# Fitting an antibody to the loops and helices of a ferredoxin domain

A surface that mixes proline rings and hydrophobic side chains with basic residues and exposed backbone poses an awkward problem: a binder must cover the nonpolar parts without stranding polar groups away from water. Here that surface belongs to a 4Fe-4S ferredoxin-type domain-containing protein from unclassified Anaerolineae, and the binder is an antibody Fv. Every structure and binding effect described is computed, not measured.

Target sequence: MVVLKGMSAMIQNSKTQIQAVPWVNVALCQACDKCLARSICRSKALVQLDREEPPFVDGSRCYGCDLCIPACPFGAIGLNQ

Starting Fv: VH: EVQLVESGGGLVQPGGSLRLSCAASEFTSYNPVMSWVRQAPGKGLEWVSVIYSGDYTNYADSVKGRFTISRDNSKNTLYLQMNSLRAEDTGVYYCARIETIDKFYWGQGTLVTVSS VL: DIQMTQSPSSLSASVGDRVTITCQASQDIYGLFNWYQQKPGKAPKLLIFDTDSLQTGVPSRFSASGSGTDFTFTISSLQPEDIATYYCHQFDGYVLTFGQGTRLEIK

H: and L: mark the heavy and light chains, each numbered sequentially; unprefixed residues belong to the target. Each mutant is made from the parent, the best design so far, and its substitutions are kept only if it replaces that parent.

## 1. H:S53V, H:T57V, H:D102W

H:Ser53 hydrogen-bonds to the backbone of Pro70 and Cys72, H:Asp102 rests against Lys34, and H:Thr57 has no steady partner. Predicted affinity is much lower, and no reliable pose emerges. Valine lacks serine's hydroxyl and tryptophan adds considerable bulk, so either could contribute.

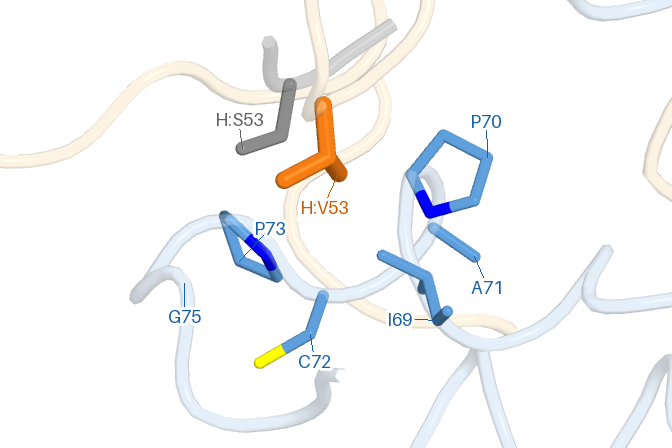
H:S53V overlaid on the parent pose, with the old side chain gray, the new one orange, and target residues including Pro70 and Cys72 blue. Throughout, dashed lines are the polar contacts of just the one model drawn; some don't hold up in repeat predictions, and the text doesn't count them.

## 2. H:N31K, L:D50R, L:Y94F

H:Asn31 shares a backbone hydrogen bond with Pro73, L:Tyr94 meets Leu67, and L:Asp50 makes no lasting contact. The mutant is predicted to diminish binding sharply. Its placement is uncertain, but added positive charge may suit this lysine- and arginine-bearing site poorly.

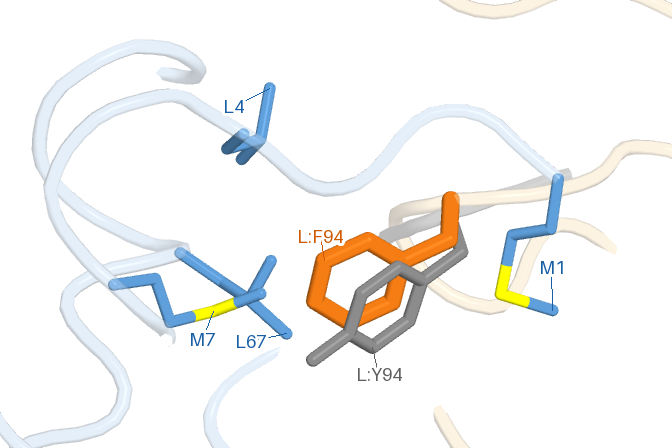
L:Y94F overlaid on the parent pose near Leu4, Met7 and Leu67.

## 3. H:Y30V, H:I98F, L:Y30H

H:Tyr30 covers Pro73 and Phe74, H:Ile98 touches Leu36, and L:Tyr30 lies against Arg42. Together the substitutions are predicted to be strongly deleterious. No dependable complex results, perhaps because separate packing sites are reshaped at once.

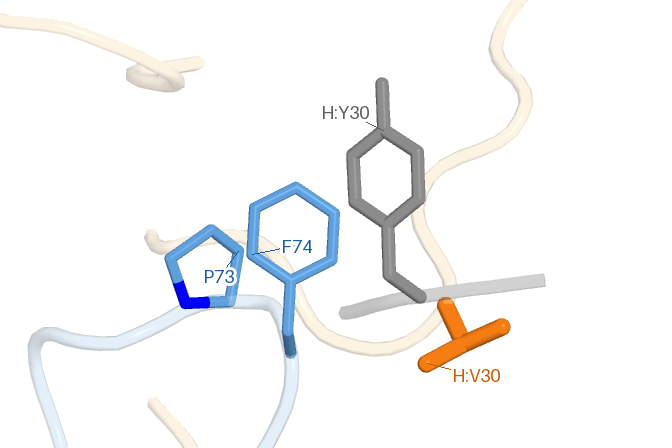
H:Y30V overlaid on the parent pose beside Pro73 and Phe74.

## 4. H:Y52R, L:G31N, L:F49S

H:Tyr52 sits on Pro70 and the framework residue L:Phe49 on Lys34, while L:Gly31 has no regular partner. Predicted affinity falls steeply, leaving the pose unresolved. Trading two contacting rings for polar side chains plausibly sacrifices nonpolar packing.

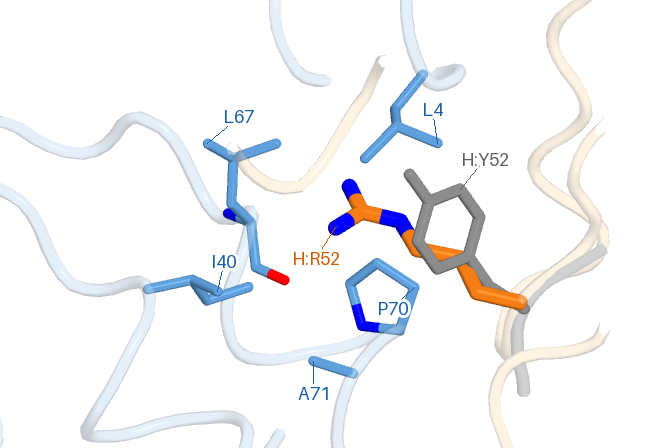
H:Y52R overlaid on the parent pose near Pro70 and Ala71.

## 5. H:S53Y, H:I101Q, L:S53N

H:Ser53 bonds to Pro70 and Cys72. In CDR-H3, H:Ile101 touches Lys34 and Leu36 and pairs with the Lys34 backbone; L:Ser53 has no steady contact. This combination is predicted to boost binding and becomes the parent.

H:Tyr53 loses the Cys72 bond but keeps that to Pro70, and spreads across Pro70, Pro73, Phe74 and Gly75. H:Gln101 retains the Lys34 contacts, reaches Cys35 and Ser39, and hydrogen-bonds to the Cys35 backbone. Either gain could matter, whereas L:Asn53 remains unengaged.

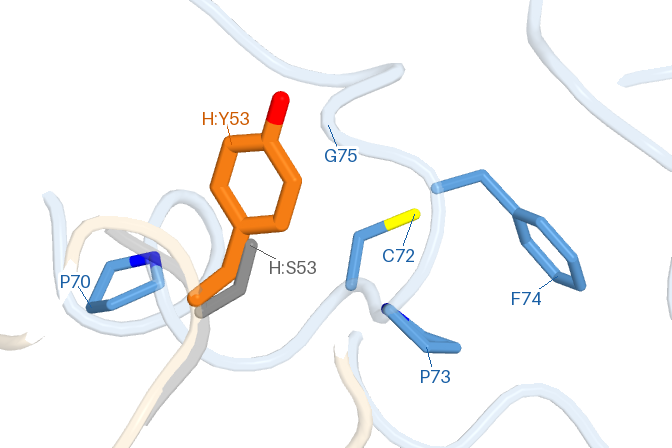
H:S53Y with Pro70, Pro73, Phe74 and Gly75.

## 6. H:V33I, H:Y53G, L:L96Q

In this parent H:Val33 touches Ala71, H:Tyr53 covers Pro70 and the following loop, and L:Leu96 has no stable contact. Predicted affinity is far lower. Although H:Ile33 adds Leu36, H:Gly53 only grazes Pro70, and L:Phe91 leaves Leu36. Losing the tyrosine's packing and backbone bond seems the likeliest cause.

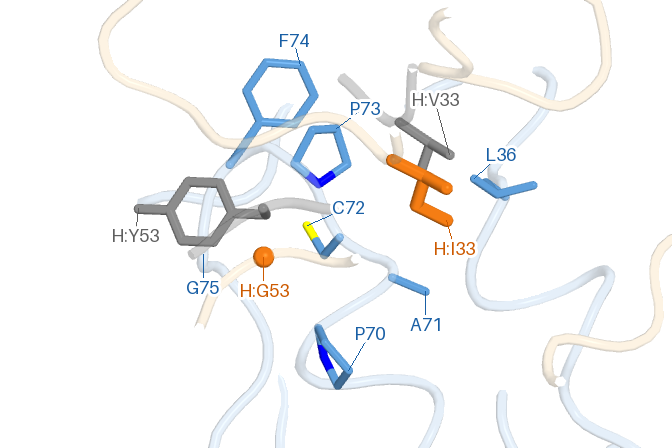
H:Y53G and H:V33I with Leu36, Pro70, Ala71 and Phe74.

## 7. H:Y53S, H:Q101I, L:T51I

Two reversions remove the ring over Pro70 and the glutamine bonded to Cys35; L:Thr51 has no steady partner. The mutant is predicted to diminish binding. Serine regains its Cys72 bond and H:Ile101 its Leu36 contact, while L:Ile51 finds none. This supports the value of the tyrosine and glutamine as a pair, without separating them.

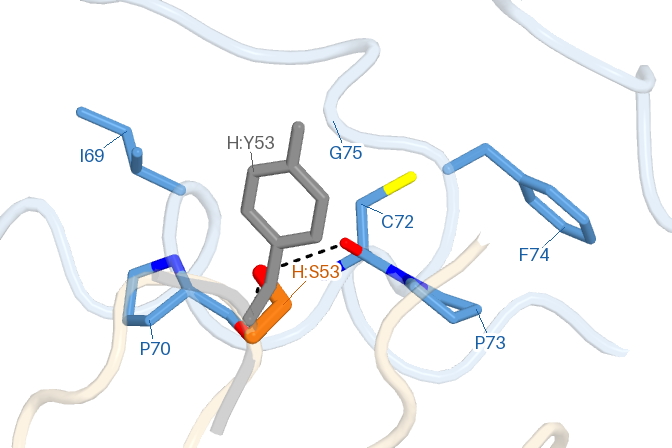
H:Y53S with Pro70, Cys72 and Phe74.

## 8. H:N31A, H:Y52M, L:L96Q

H:Asn31 holds Pro73 through its backbone, H:Tyr52 leans on Pro70, and L:Leu96 is unengaged. Predicted affinity is higher, and all three substitutions carry forward.

H:Ala31 preserves the backbone bond, and H:Met52 touches both Pro70 and Ala71, perhaps because a flexible chain follows this helix end better than a ring. L:Gln96 makes no steady contact. Some packing is lost elsewhere, including H:Val33 on Ala71 and H:Tyr53 on Pro73.

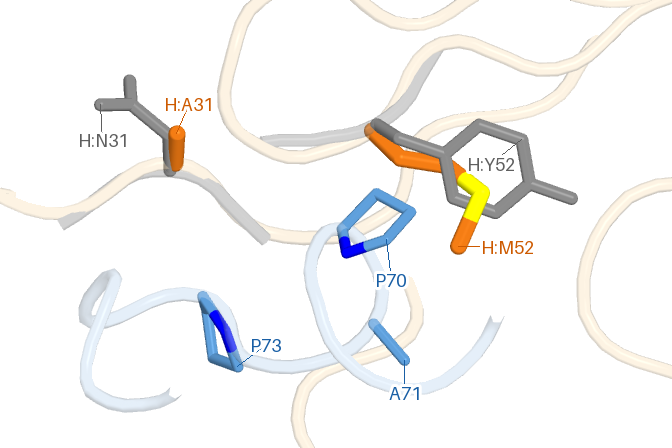
H:Y52M and H:N31A with Pro70, Ala71 and Pro73.

## 9. H:Y30R, L:F49N

H:Tyr30 lies over Pro73 and Phe74, and L:Phe49 flanks Lys34. Replacing both is predicted to be highly deleterious. H:Arg30 keeps only Phe74, L:Asn49 disengages, and other contacts lapse, including the H:Gln101 bond to Cys35. The rings may therefore help seat the other contacting residues.

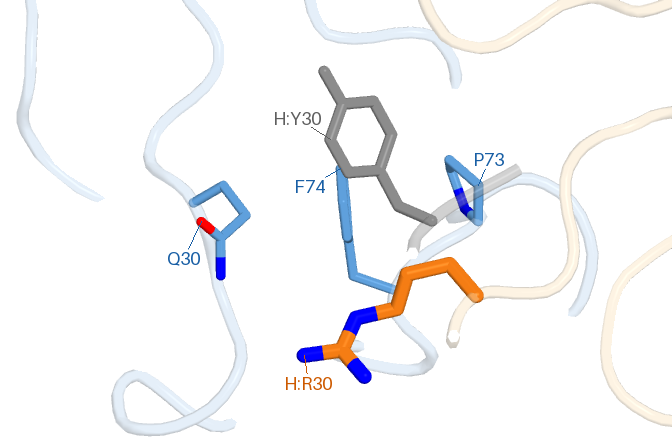
H:Y30R with target Gln30, Pro73 and Phe74.

## 10. H:Y30E, L:Y30E, L:F91L

H:Tyr30 contacts Pro73 and Phe74, L:Tyr30 meets Arg42, and L:Phe91 brushes Ile40. Predicted affinity drops greatly, with no trustworthy pose. Glutamate could in principle pair with Arg42, but any such attraction apparently fails to offset losing three rings.

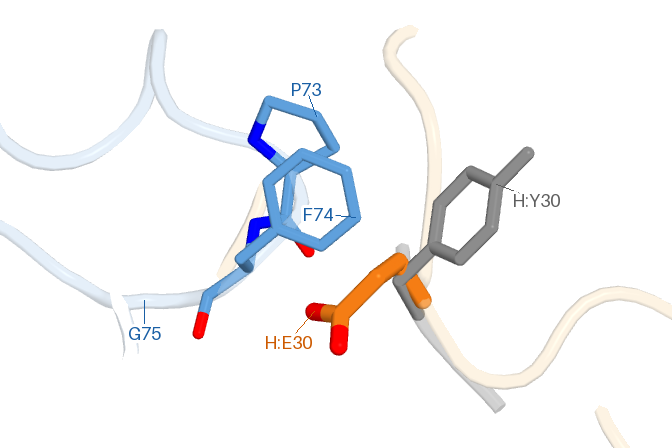
H:Y30E overlaid on the parent pose near Pro73, Phe74 and Gly75.

## 11. H:A31N, H:I98V

H:Ala31 bonds to the Pro73 backbone, and H:Ile98 abuts Leu36. The pair is predicted to be deleterious. Both contacts survive and L:Phe91 gains packing against Ile40, so the contacts do not explain the decline.

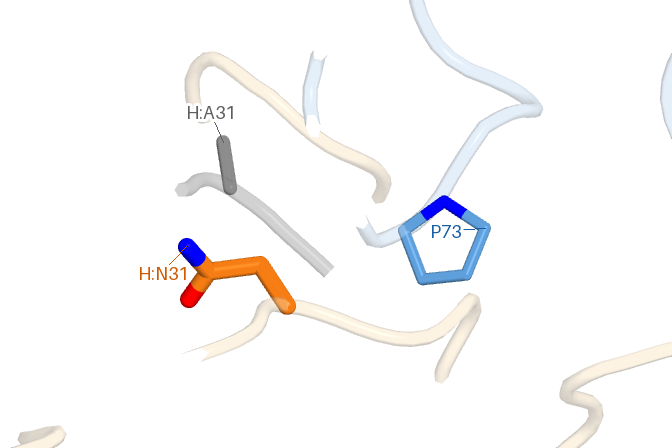
H:A31N beside Pro73.

## 12. H:Y53S, H:D55G, H:Q101I

H:Tyr53 covers Pro70, Phe74 and Gly75; H:Gln101 engages Lys34, Cys35 and Ser39; H:Asp55 has no consistent contact. This mutant is predicted to diminish binding severely and cannot be placed reliably. The reversions probably cost what they did in mutant 7, and glycine may also loosen CDR-H2, though the parents differ.

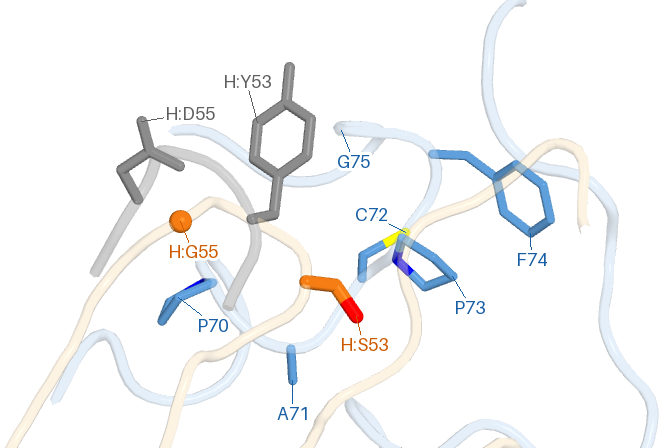
H:Y53S and H:D55G with the target segment from Pro70 to Gly75.

## 13. H:Q101D, L:D92L

H:Gln101 bonds to the backbone of Lys34 and Cys35, while L:Asp92 skims Ile40 and Leu67. Predicted affinity is much lower, and the geometry is uncertain. Aspartate is shorter than glutamine and lacks its side-chain hydrogen-bond donor, a likely handicap beside backbone carbonyls, although the leucine may contribute.

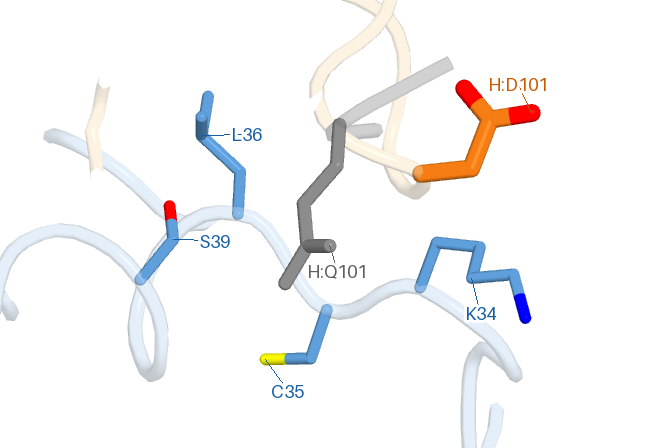
H:Q101D overlaid on the parent pose near Lys34, Cys35 and Ser39.

## 14. H:Y56P, L:Y30W

H:Tyr56 rests on Pro70 in this parent, and L:Tyr30 on Arg42. The substitutions are predicted to be strongly deleterious. With no settled pose, the reasons are conjecture: proline may distort CDR-H2, or tryptophan may crowd Arg42.

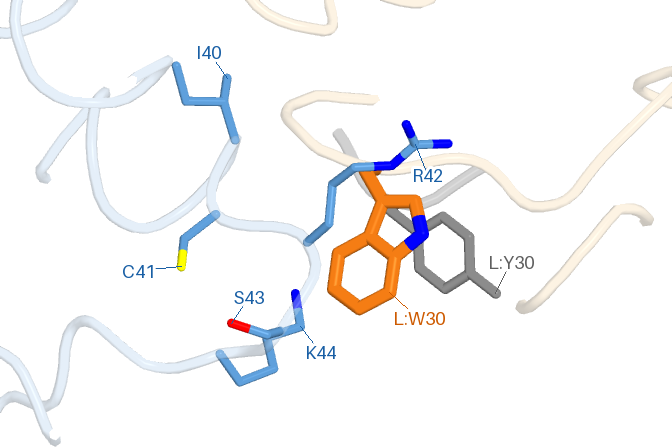
L:Y30W overlaid on the parent pose near Ile40, Arg42 and Lys44.

## 15. H:D102Q, L:Y94S

H:Asp102 lies against Lys34 and L:Tyr94 against Leu67. The pair is predicted to be beneficial, making this the parent.

H:Gln102 touches Lys34 and Leu36 and hydrogen-bonds to Ser39 and the Lys34 backbone. Its neighbours rearrange: H:Thr100 moves to Phe74, and H:Gln101 trades its main-chain pairing for side-chain bonds to the Asp33 and Lys34 backbone. Since L:Ser94 scarcely reaches Leu67, this CDR-H3 network is the more plausible explanation, though neither substitution is tested alone.

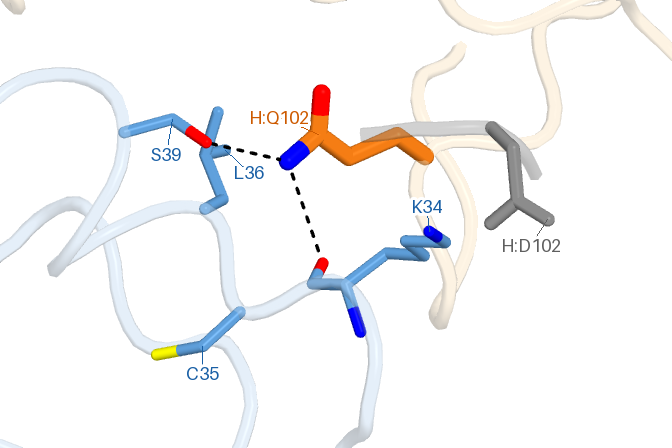
H:D102Q with Lys34, Leu36 and Ser39.

## 16. H:Q101K, L:G31T, L:F91W

H:Gln101 now touches Cys32 and bonds to Asp33 and Lys34. L:Gly31 grazes Ser39 and Ile40, and L:Phe91 just reaches Ile40. A large fall in predicted affinity follows, without a credible pose. Lysine cannot reproduce an amide's bonding pattern, and the larger light-chain residues may crowd the helix.

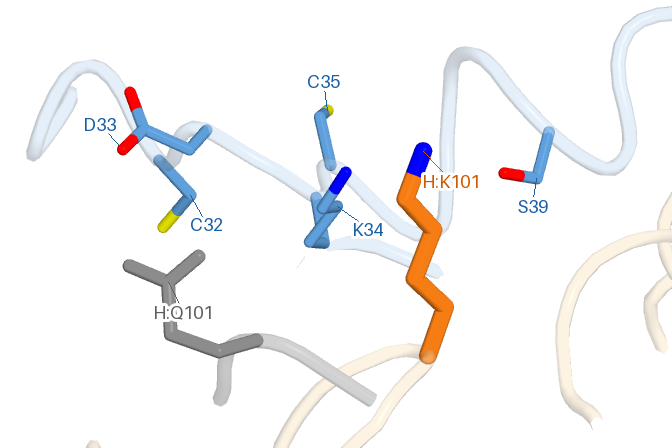
H:Q101K overlaid on the parent pose near Cys32, Asp33 and Lys34.

## 17. H:Y53H, L:F49V, L:D92E

H:Tyr53 spans Pro70, Phe74 and Gly75, L:Phe49 borders Lys34, and L:Asp92 lightly touches Ile40 and Leu67. The mutant is predicted to diminish binding greatly. Its contacts cannot be assigned, but histidine and valine may cover too little of what the larger rings bury.

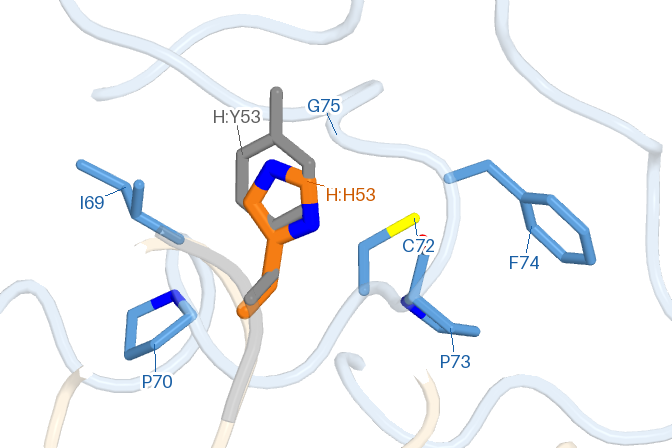
H:Y53H with Pro70, Phe74 and Gly75.

## 18. H:V33I, H:Q101I

H:Val33 makes glancing contact with Leu36 and Ala71, while H:Gln101 holds the Asp33 and Lys34 backbone. Predicted affinity is lower. Both isoleucines reach Leu36, but the glutamine's bonds disappear, H:Gln102 releases Lys34, and H:Thr100 leaves Phe74. Extra hydrophobic contact seems a poor exchange for that network.

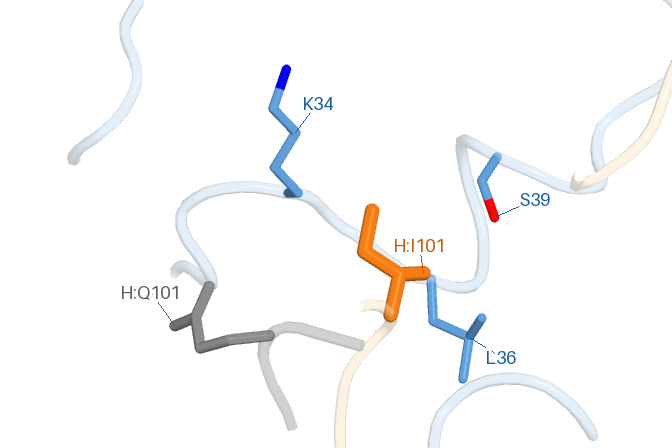
H:Q101I with Lys34, Leu36 and Ser39, the parent overlaid on the mutant's pose.

## What this target asks of a binder

Mutant 15 is the best overall, with a confidently modelled interface and far higher predicted affinity than the start. It carries H:N31A, H:Y52M, H:S53Y, H:I101Q, H:D102Q, L:S53N, L:Y94S and L:L96Q.

Final Fv: VH: EVQLVESGGGLVQPGGSLRLSCAASEFTSYAPVMSWVRQAPGKGLEWVSVIMYGDYTNYADSVKGRFTISRDNSKNTLYLQMNSLRAEDTGVYYCARIETQQKFYWGQGTLVTVSS VL: DIQMTQSPSSLSASVGDRVTITCQASQDIYGLFNWYQQKPGKAPKLLIFDTDNLQTGVPSRFSASGSGTDFTFTISSLQPEDIATYYCHQFDGSVQTFGQGTRLEIK

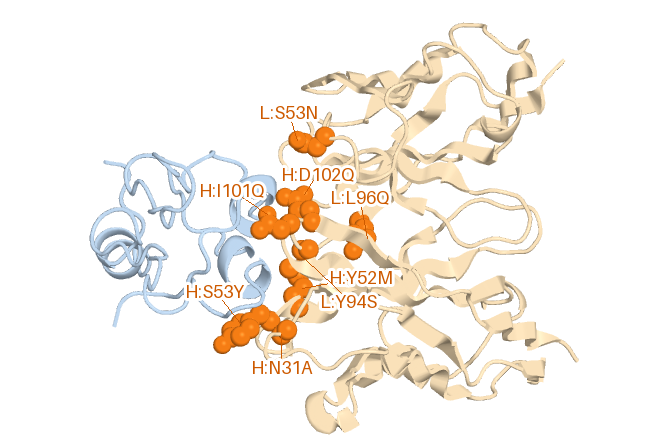
The final complex, with the target pale blue, the binder pale orange and side chains that differ from the start as orange spheres.

From Pro70 to Gly75, the predictions favor broad packing by H:Tyr30, H:Tyr53 and H:Tyr56 alongside flexible H:Met52, anchored by backbone bonds from H:Ala31 and H:Tyr53. From Cys32 to Ser39, they favor neutral amides, H:Gln101 and H:Gln102, that can bond to exposed backbone, with aliphatic H:Ile98 against Leu36. The light chain supplies rings against basic side chains, L:Tyr30 on Arg42 and L:Phe49 on Lys34. In the final model L:Asp50 also hydrogen-bonds to Ser39, and L:Asn53 to Lys34.

Because the substitutions come in groups, individual preferences remain inferences. On balance, the predictions disfavor exchanging the rings retained in this interface for small or charged residues, and replacing H:Gln101 with a charged or purely hydrophobic side chain.